Biochemist: The target is a helix-turn-helix domain protein, with this sequence: MTINLRELIEQRGLKTQEVAEILFPGNKFPRVSLQRILNGKALLNSEQVSRLAAWLGVSFDNLYKGGWSSEFKGETCILTNGNYRAELSVETGETKLFHLGSLFHEIVLHAPAIPLNKYIELLNTIIKNHQANESRN

The starting minibinder is: AVAELRRILLRNPDATEADIRRIAREQAIRVLEEVAREPGGDPDLVTLDMWSQYFVALARVMLRRIRRARQ

A model of the two together, with the target as the first chain:
Amino acid sequence: MTINLRELIEQRGLKTQEVAEILFPGNKFPRVSLQRILNGKALLNSEQVSRLAAWLGVSFDNLYKGGWSSEFKGETCILTNGNYRAELSVETGETKLFHLGSLFHEIVLHAPAIPLNKYIELLNTIIKNHQANESRN
Amino acid sequence: AVAELRRILLRNPDATEADIRRIAREQAIRVLEEVAREPGGDPDLVTLDMWSQYFVALARVMLRRIRRARQ
Repeated sequence: MTINLRELIEQRGLKTQEVAEILFPGNKFPRVSLQRILNGKALLNSEQVSRLAAWLGVSFDNLYKGGWSSEFKGETCILTNGNYRAELSVETGETKLFHLGSLFHEIVLHAPAIPLNKYIELLNTIIKNHQANESRN
Repeated sequence: AVAELRRILLRNPDATEADIRRIAREQAIRVLEEVAREPGGDPDLVTLDMWSQYFVALARVMLRRIRRARQ
């Protein structure tokens, strides 16, 4: 299991200076050290991973998965991953996807036709495509 | 696991909230075992707690529909 830190920063809209300060406390040039990790020239250690997880308010396991967290409000599952939110109706399978509070996608499935883990994989694909479109240049 | 959940609730339309939580957890464990056996399966993508809560919500929907159909 590995962390794609670049993807995590992009998906969650994190500020690189803040991430750098969490990973390299007391370092005069923490963004330089962060770039070495992002470019594959250095690795995160377990302490850095723990601080990152604590700062983001996610479990250690969710950090390694690029993590959706869930909250169930009656028949609606609220899935959150950084600036993305999915509202899934458990009854119908209908899903509304939001970025920064704005609806940008809907899924119209009228049955629990796919397992929850495959559903999470679909959400990851949709947000990756949305990020590509937002980059446009 | 969804088909099995429906079959269990059809046989026990008076299931309590405690019954629902127990049944949902059993289904969540089964799904995680199935995912772990799949080639390329990632049993860590959806946690036991996420699966359990999902199956609780689904069971409540199923049970409401079953009870309504019996009226």

Structural biologist: The structures and the effect of every mutation are computed predictions, not measurements.

Biochemist: Is binding impaired by Y54F and A57G in the binder?

Structural biologist: Yes, it's predicted to be severely impaired. In the baseline, our starting design, both residues sit on helix 3 against target F72 and V90, and Y54 also reaches L116. The mutant has no reliable placement. Losing the tyrosine hydroxyl could matter, as could glycine loosening the helix.

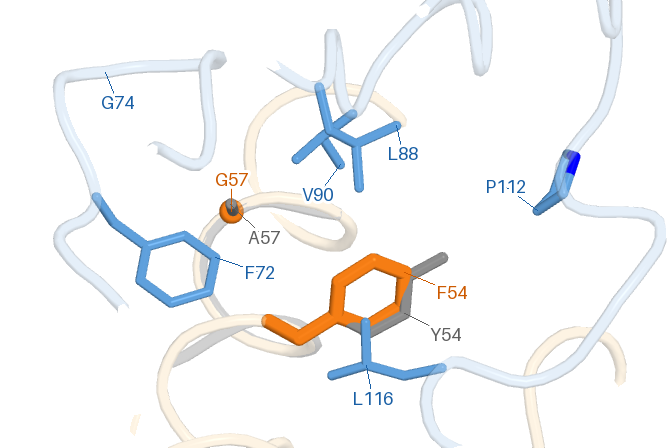
Binder Y54F and A57G laid onto the baseline pose near target F72, V90 and L116, with old side chains gray, new ones orange and target residues blue. Dashes in these pictures mark polar contacts in a single prediction; some don't hold up in repeat predictions, and the text doesn't count them.

Biochemist: How do D44E and V61K alter the way the binder recognises the target?

Structural biologist: Predicted recognition worsens sharply, leaving no convincing complex. Loop residue D44 only grazes target K65 in the baseline, while V61 rests against target E75 and E91. Lysine might seem a natural partner for those acids, but opposite charges alone don't guarantee a fit.

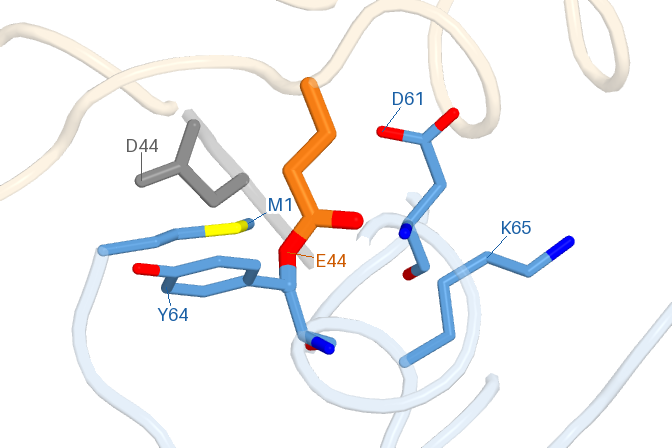
Binder D44E with target M1, D61, Y64 and K65.

Biochemist: Do M50A and Y54R favour or disfavour binding?

Structural biologist: They strongly disfavour it in the prediction, and the pose becomes uncertain. Alanine shortens the side chain that meets target S70. Arginine brings a charge to the hydrophobic patch of target F72, V90 and L116, where burying it would probably be costly.

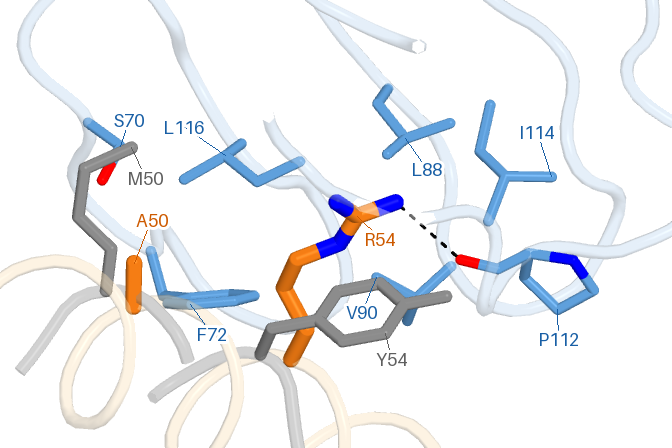
Binder M50A and Y54R with target S70, F72, V90 and L116.

Biochemist: Does binding suffer with V35A and R64Q?

Structural biologist: Yes, it's expected to suffer badly, with no dependable pose. V35 on helix 2 only brushes target N117, whereas R64 forms salt bridges with target E75 and E91. Neutral glutamine can't replace that charge pairing, which makes it the likelier cause.

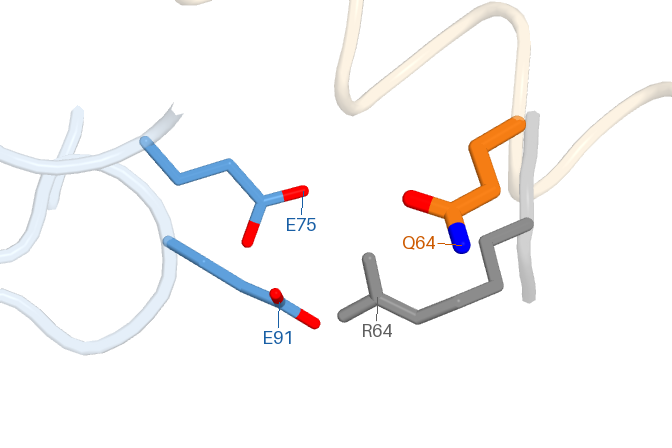
Binder R64Q with target E75 and E91.

Biochemist: What do D44N and A57V do to recognition?

Structural biologist: Predicted recognition improves, and both join the baseline. V57 keeps alanine's contacts with target F72 and V90 and adds E75, so its extra methyl groups plausibly fill spare room. Binder position 44 merely trades a faint contact with target K65 for one with T2, though I can't exclude a contribution from removing its charge.

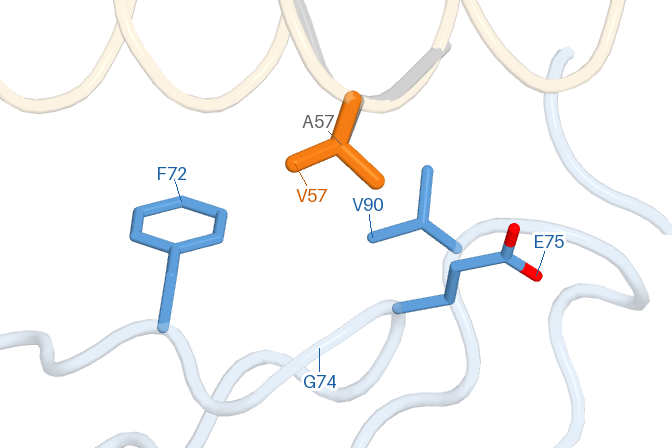
Binder A57V with target F72, E75 and V90, the old binder laid onto the new pose.

Biochemist: Comment on whether Y54A with V57L favours binding.

Structural biologist: The pair heavily disfavours modelled binding, and the binder finds no clear placement. Alanine removes the ring lying against target F72, V90 and L116. Leucine might crowd the space valine occupies, but that's hard to judge alongside such a drastic truncation.

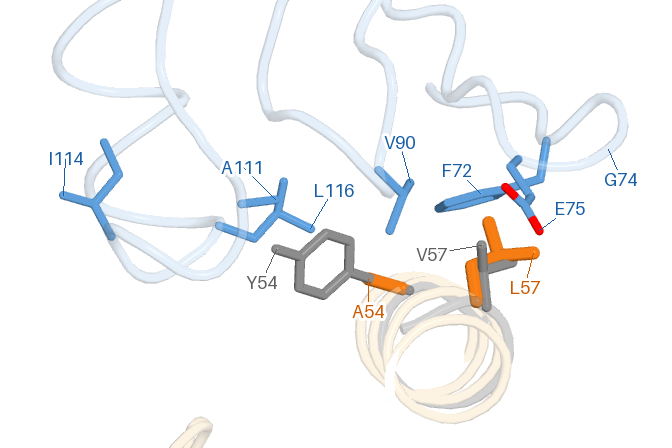
Binder Y54A and V57L laid onto the baseline pose near target F72, E75, V90 and L116.

Biochemist: Is binding impaired by V46I and M50K?

Structural biologist: Yes, greatly, according to the prediction. In the baseline, loop residue V46 lies against target L116 and N117, and M50 against target S70. Isoleucine adds bulk and lysine puts a charge on a nonpolar position. Without a trustworthy mutant pose, I can't say which matters.

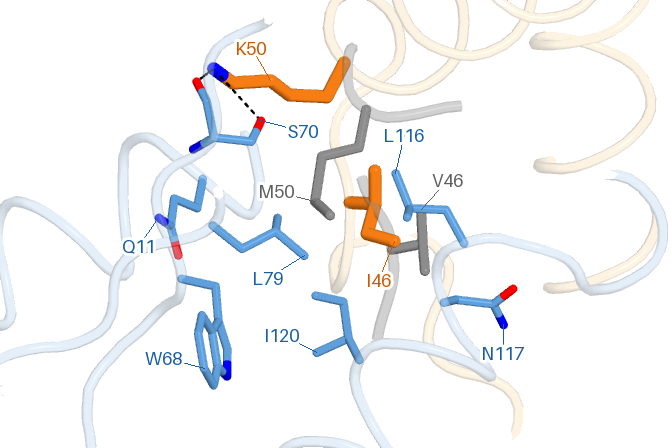
Binder V46I and M50K with target S70, L116, N117 and I120.

Biochemist: How does recognition respond to L45V and V57Q?

Structural biologist: It's predicted to become much worse, with no settled pose. L45 reaches from the loop to target N117, I120 and E121, and valine may be too short for that. Glutamine meanwhile puts a longer, polar side chain beside target F72 and V90.

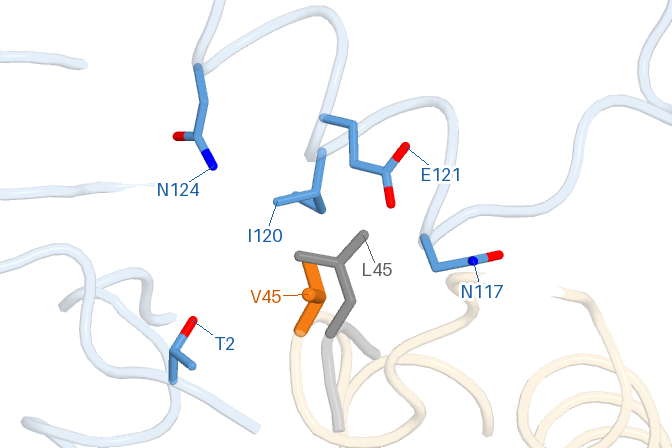
Binder L45V with target N117, I120, E121 and N124.

Biochemist: Do V2N and P43G work for or against binding?

Structural biologist: Against it, in the prediction. On helix 1, N2 replaces valine's packing against target P112 with a hydrogen bond to that residue's backbone. G43 just skims target N4, and binder Y54 loses contact with target F72. That loss, or a floppier loop without proline, may outweigh the new bond.

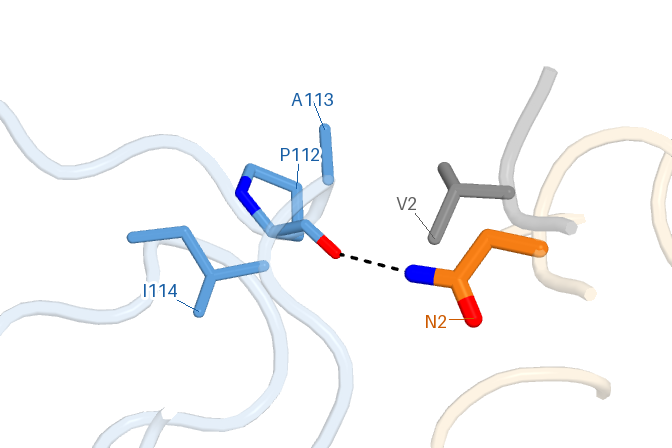
Binder V2N with target P112, A113 and I114.

Biochemist: Do V31A and L32R weaken binding?

Structural biologist: Not at all; predicted binding is enhanced, and both enter the baseline. Neither helix 2 position makes a consistent target contact before or after, so their own contacts don't explain it. Nearby V35 now settles against target N117, which may reflect a small adjustment of the helix.

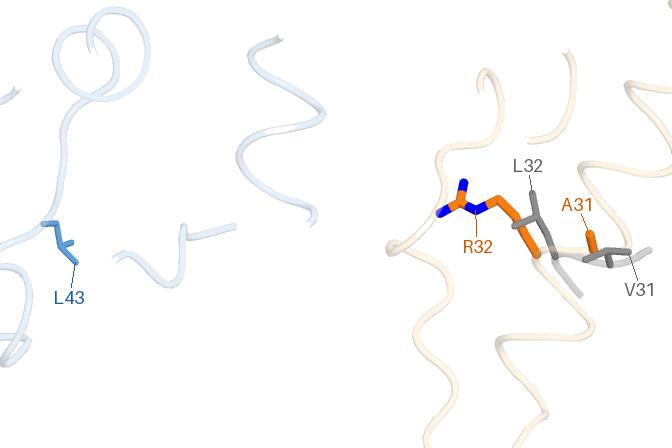
Binder V31A and L32R with target L43.

Biochemist: How do Q53E and V61A change recognition?

Structural biologist: Computed recognition worsens. E53 still lies against target F72, as glutamine does. The smaller A61 keeps target E91 but loses E75, and binder R64 loses its salt bridge to E91. Valine may support that part of the interface, although adding a negative charge to helix 3 could also hurt.

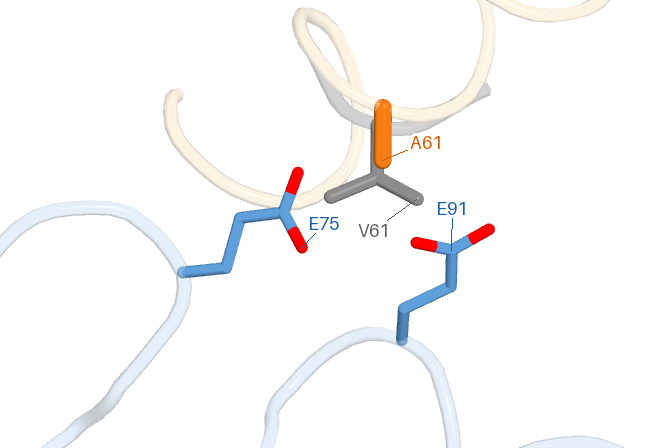
Binder V61A with target E75 and E91.

Biochemist: Would Y54L and R65K favour or disfavour binding?

Structural biologist: They're expected to disfavour it strongly, and no credible pose emerges. Leucine is hydrophobic but lacks the broad ring that tyrosine offers target F72, V90 and L116. Lysine keeps the charge of R65, yet may not reproduce its packing and salt bridge with target E91.

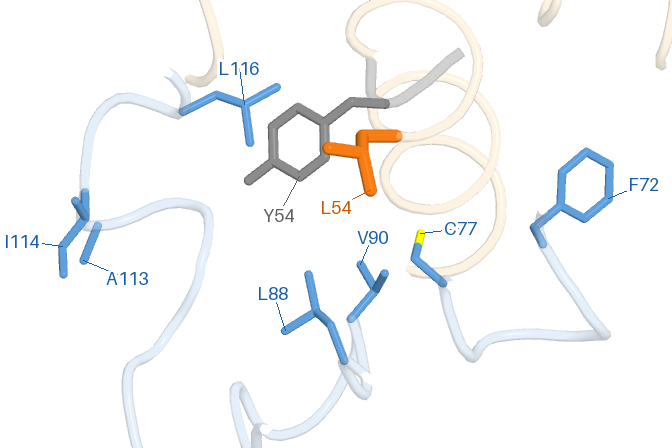
Binder Y54L with target F72, L88, V90 and L116.

Biochemist: Is binding harmed by N44V and T47H?

Structural biologist: Yes, predicted binding falls steeply. Both loop positions go from glancing contacts to real ones: V44 meets target M1 and Y64, while H47 meets target D61 and K65 and hydrogen bonds to the K65 backbone. But binder L45 loses target I120, and binder V46 loses target L116 and N117. The loop seems to exchange valuable contacts for poorer ones.

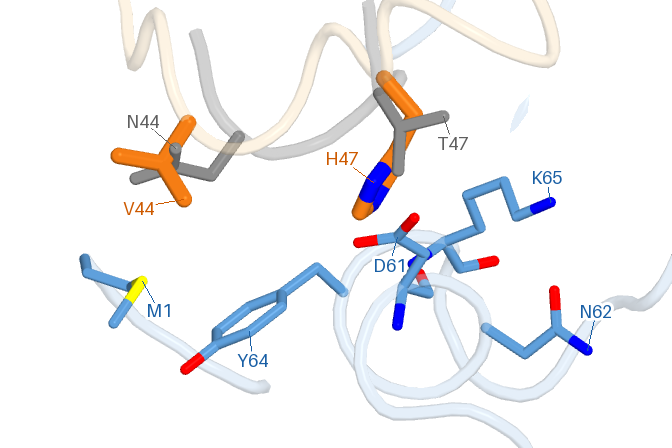
Binder N44V and T47H with target M1, D61, Y64 and K65.

Biochemist: How do W51E and Y54W alter recognition?

Structural biologist: Predicted recognition improves, and the baseline takes both. The pose shifts. W54 keeps target F72, V90 and L116, adds C77, L88, P115 and Y119, and hydrogen bonds to the I114 backbone. E51 still lies against target P115 and L116, and gains hydrogen bonds to the backbone of L116 and N117.

The larger indole probably fills the hydrophobic pocket more completely, while a carboxylate suits the free backbone NH groups at the start of a target helix. Binder V2 and A31 also gain packing along target A113 to P115, though R65 loses its salt bridge to target E91. I can't credit either mutation alone.

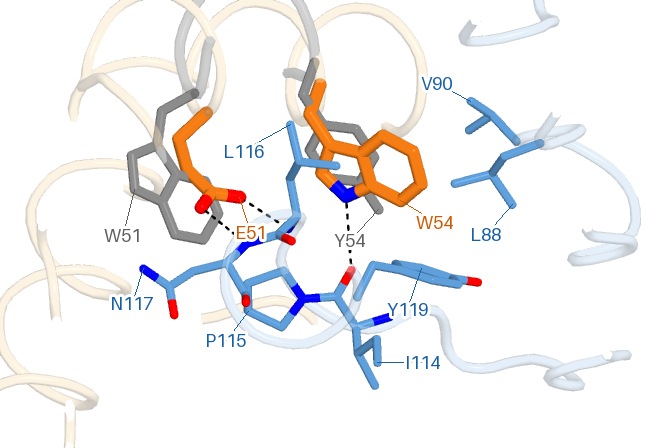
Binder W51E and Y54W with target L88, V90, I114, P115, L116, N117 and Y119.

Biochemist: Comment on whether N44K and V57N help or hinder binding.

Structural biologist: They hinder it in the prediction. K44 gives up a faint contact with target N117, and N57 keeps target F72 but loses E75 and V90, suggesting that a polar amide suits this spot poorly. The pose shifts, separating binder Q53 from target F72 and binder P43 from target N117. A new salt bridge from R65 to target E75 apparently doesn't compensate.

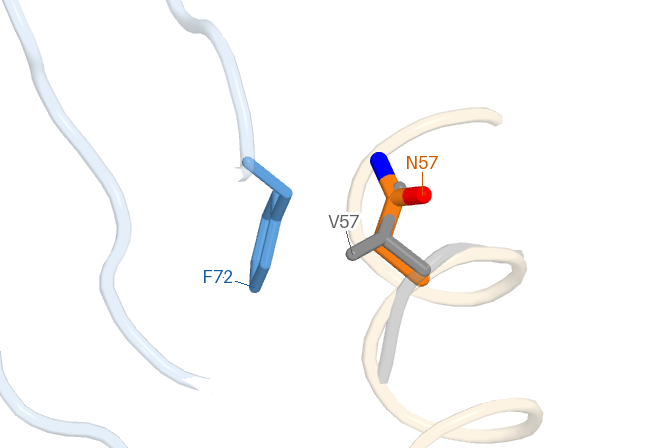
Binder V57N with target F72, the old binder laid onto the new pose.

Biochemist: Do Q53S and R65A impair binding?

Structural biologist: Yes, the predicted loss is large, and the binder can't be placed reliably. In the baseline, Q53 leans on target F72 and R65 hydrogen bonds to the backbone of target E91. Both replacements are probably too short to provide those supports along helix 3.

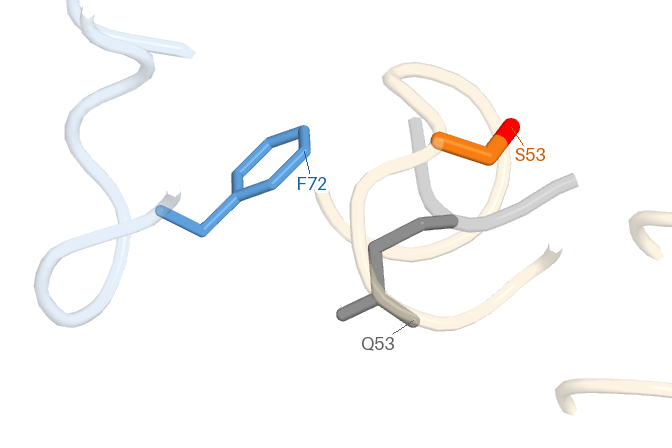
Binder Q53S laid onto the baseline pose beside target F72.

Biochemist: What happens to recognition with F55Y and V57M?

Structural biologist: Modelled recognition worsens. F55 sits against target P115, but Y55, with its added hydroxyl, hardly reaches it. M57 keeps valine's partners and adds target T76, and binder R65 regains its salt bridge to target E91. The weaker proline contact, or the cost of ordering a flexible methionine, may outweigh those gains.

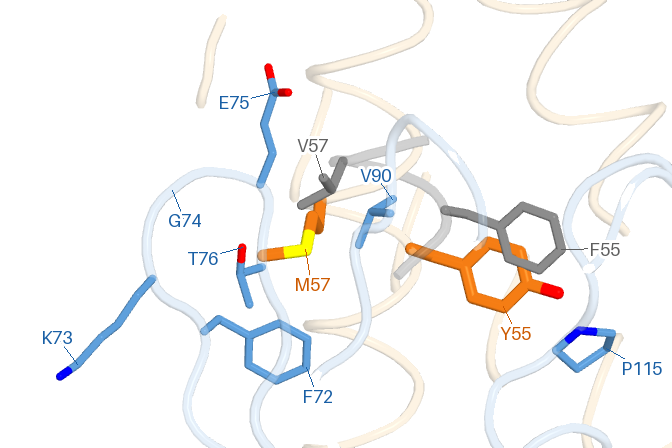
Binder F55Y and V57M with target F72, E75, T76, V90 and P115.

Biochemist: Is binding favoured or disfavoured by V61H and R65Q?

Structural biologist: It's predicted to be disfavoured. H61 retains target E91 but loses E75, Q65 drops the hydrogen bond to the E91 backbone, and binder R64 loses its salt bridge to E91. This acidic patch seems to prefer a compact valine with arginines nearby.

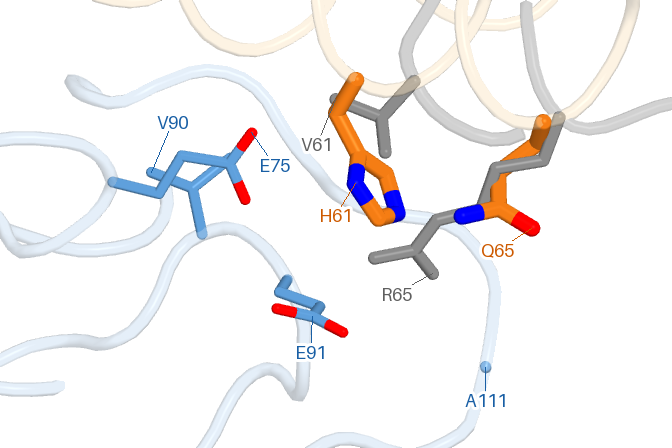
Binder V61H and R65Q with target E75, V90 and E91.

Biochemist: Is binding impaired by V46I and E51L?

Structural biologist: Yes, it's computed to be weaker. I46 touches the same target residues as valine: L116, N117 and I120. L51 lies against target L116 and N117, but its side chain can't hydrogen bond to their backbone. Binder D42 and P43 also lose backbone hydrogen bonds to N117. Those missing bonds are the likelier explanation, despite gains at binder A31, V35 and R65.

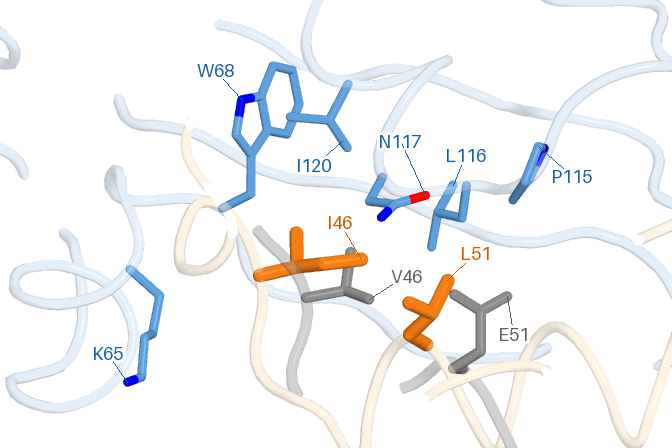
Binder V46I and E51L with target P115, L116, N117 and I120.

Biochemist: Which design comes out best overall?

Structural biologist: The one carrying V31A, L32R, D44N, W51E, Y54W and A57V. It's predicted to bind far better than the starting design, with a confidently modelled interface. Its sequence is: AVAELRRILLRNPDATEADIRRIAREQAIRAREEVAREPGGDPNLVTLDMESQWFVVLARVMLRRIRRARQ

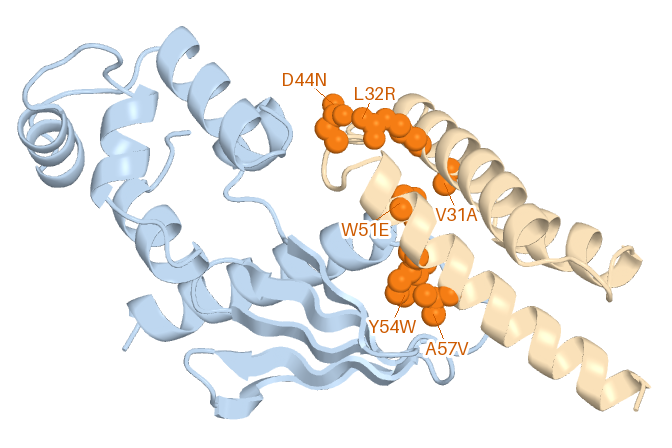
The whole final complex, with the target pale blue, the binder pale orange and the side chains that differ from the start as orange spheres.

Biochemist: So what does this target want from a binder?

Structural biologist: The predictions favour an interface built around helix 3, though paired mutations make each individual preference an inference. Binder position 54 suits a large aromatic that can donate a hydrogen bond, with tryptophan reaching the pocket lined by target F72, L88, V90 and L116. Position 51 suits an acceptor such as glutamate for the backbone of target L116 and N117.

Around these, the predictions favour compact valines at binder positions 57 and 61, Q53 against target F72, F55 against target P115, and arginines at 64 and 65 by the acidic patch of target E75 and E91. The binder's nonpolar L45, V46 and M50 together cover target L116, N117 and I120.

They argue against shrinking or charging binder position 54, putting polar or long side chains at 57, and removing the arginines. They also warn against adding peripheral loop contacts at the expense of the packing on target L116, N117 and I120.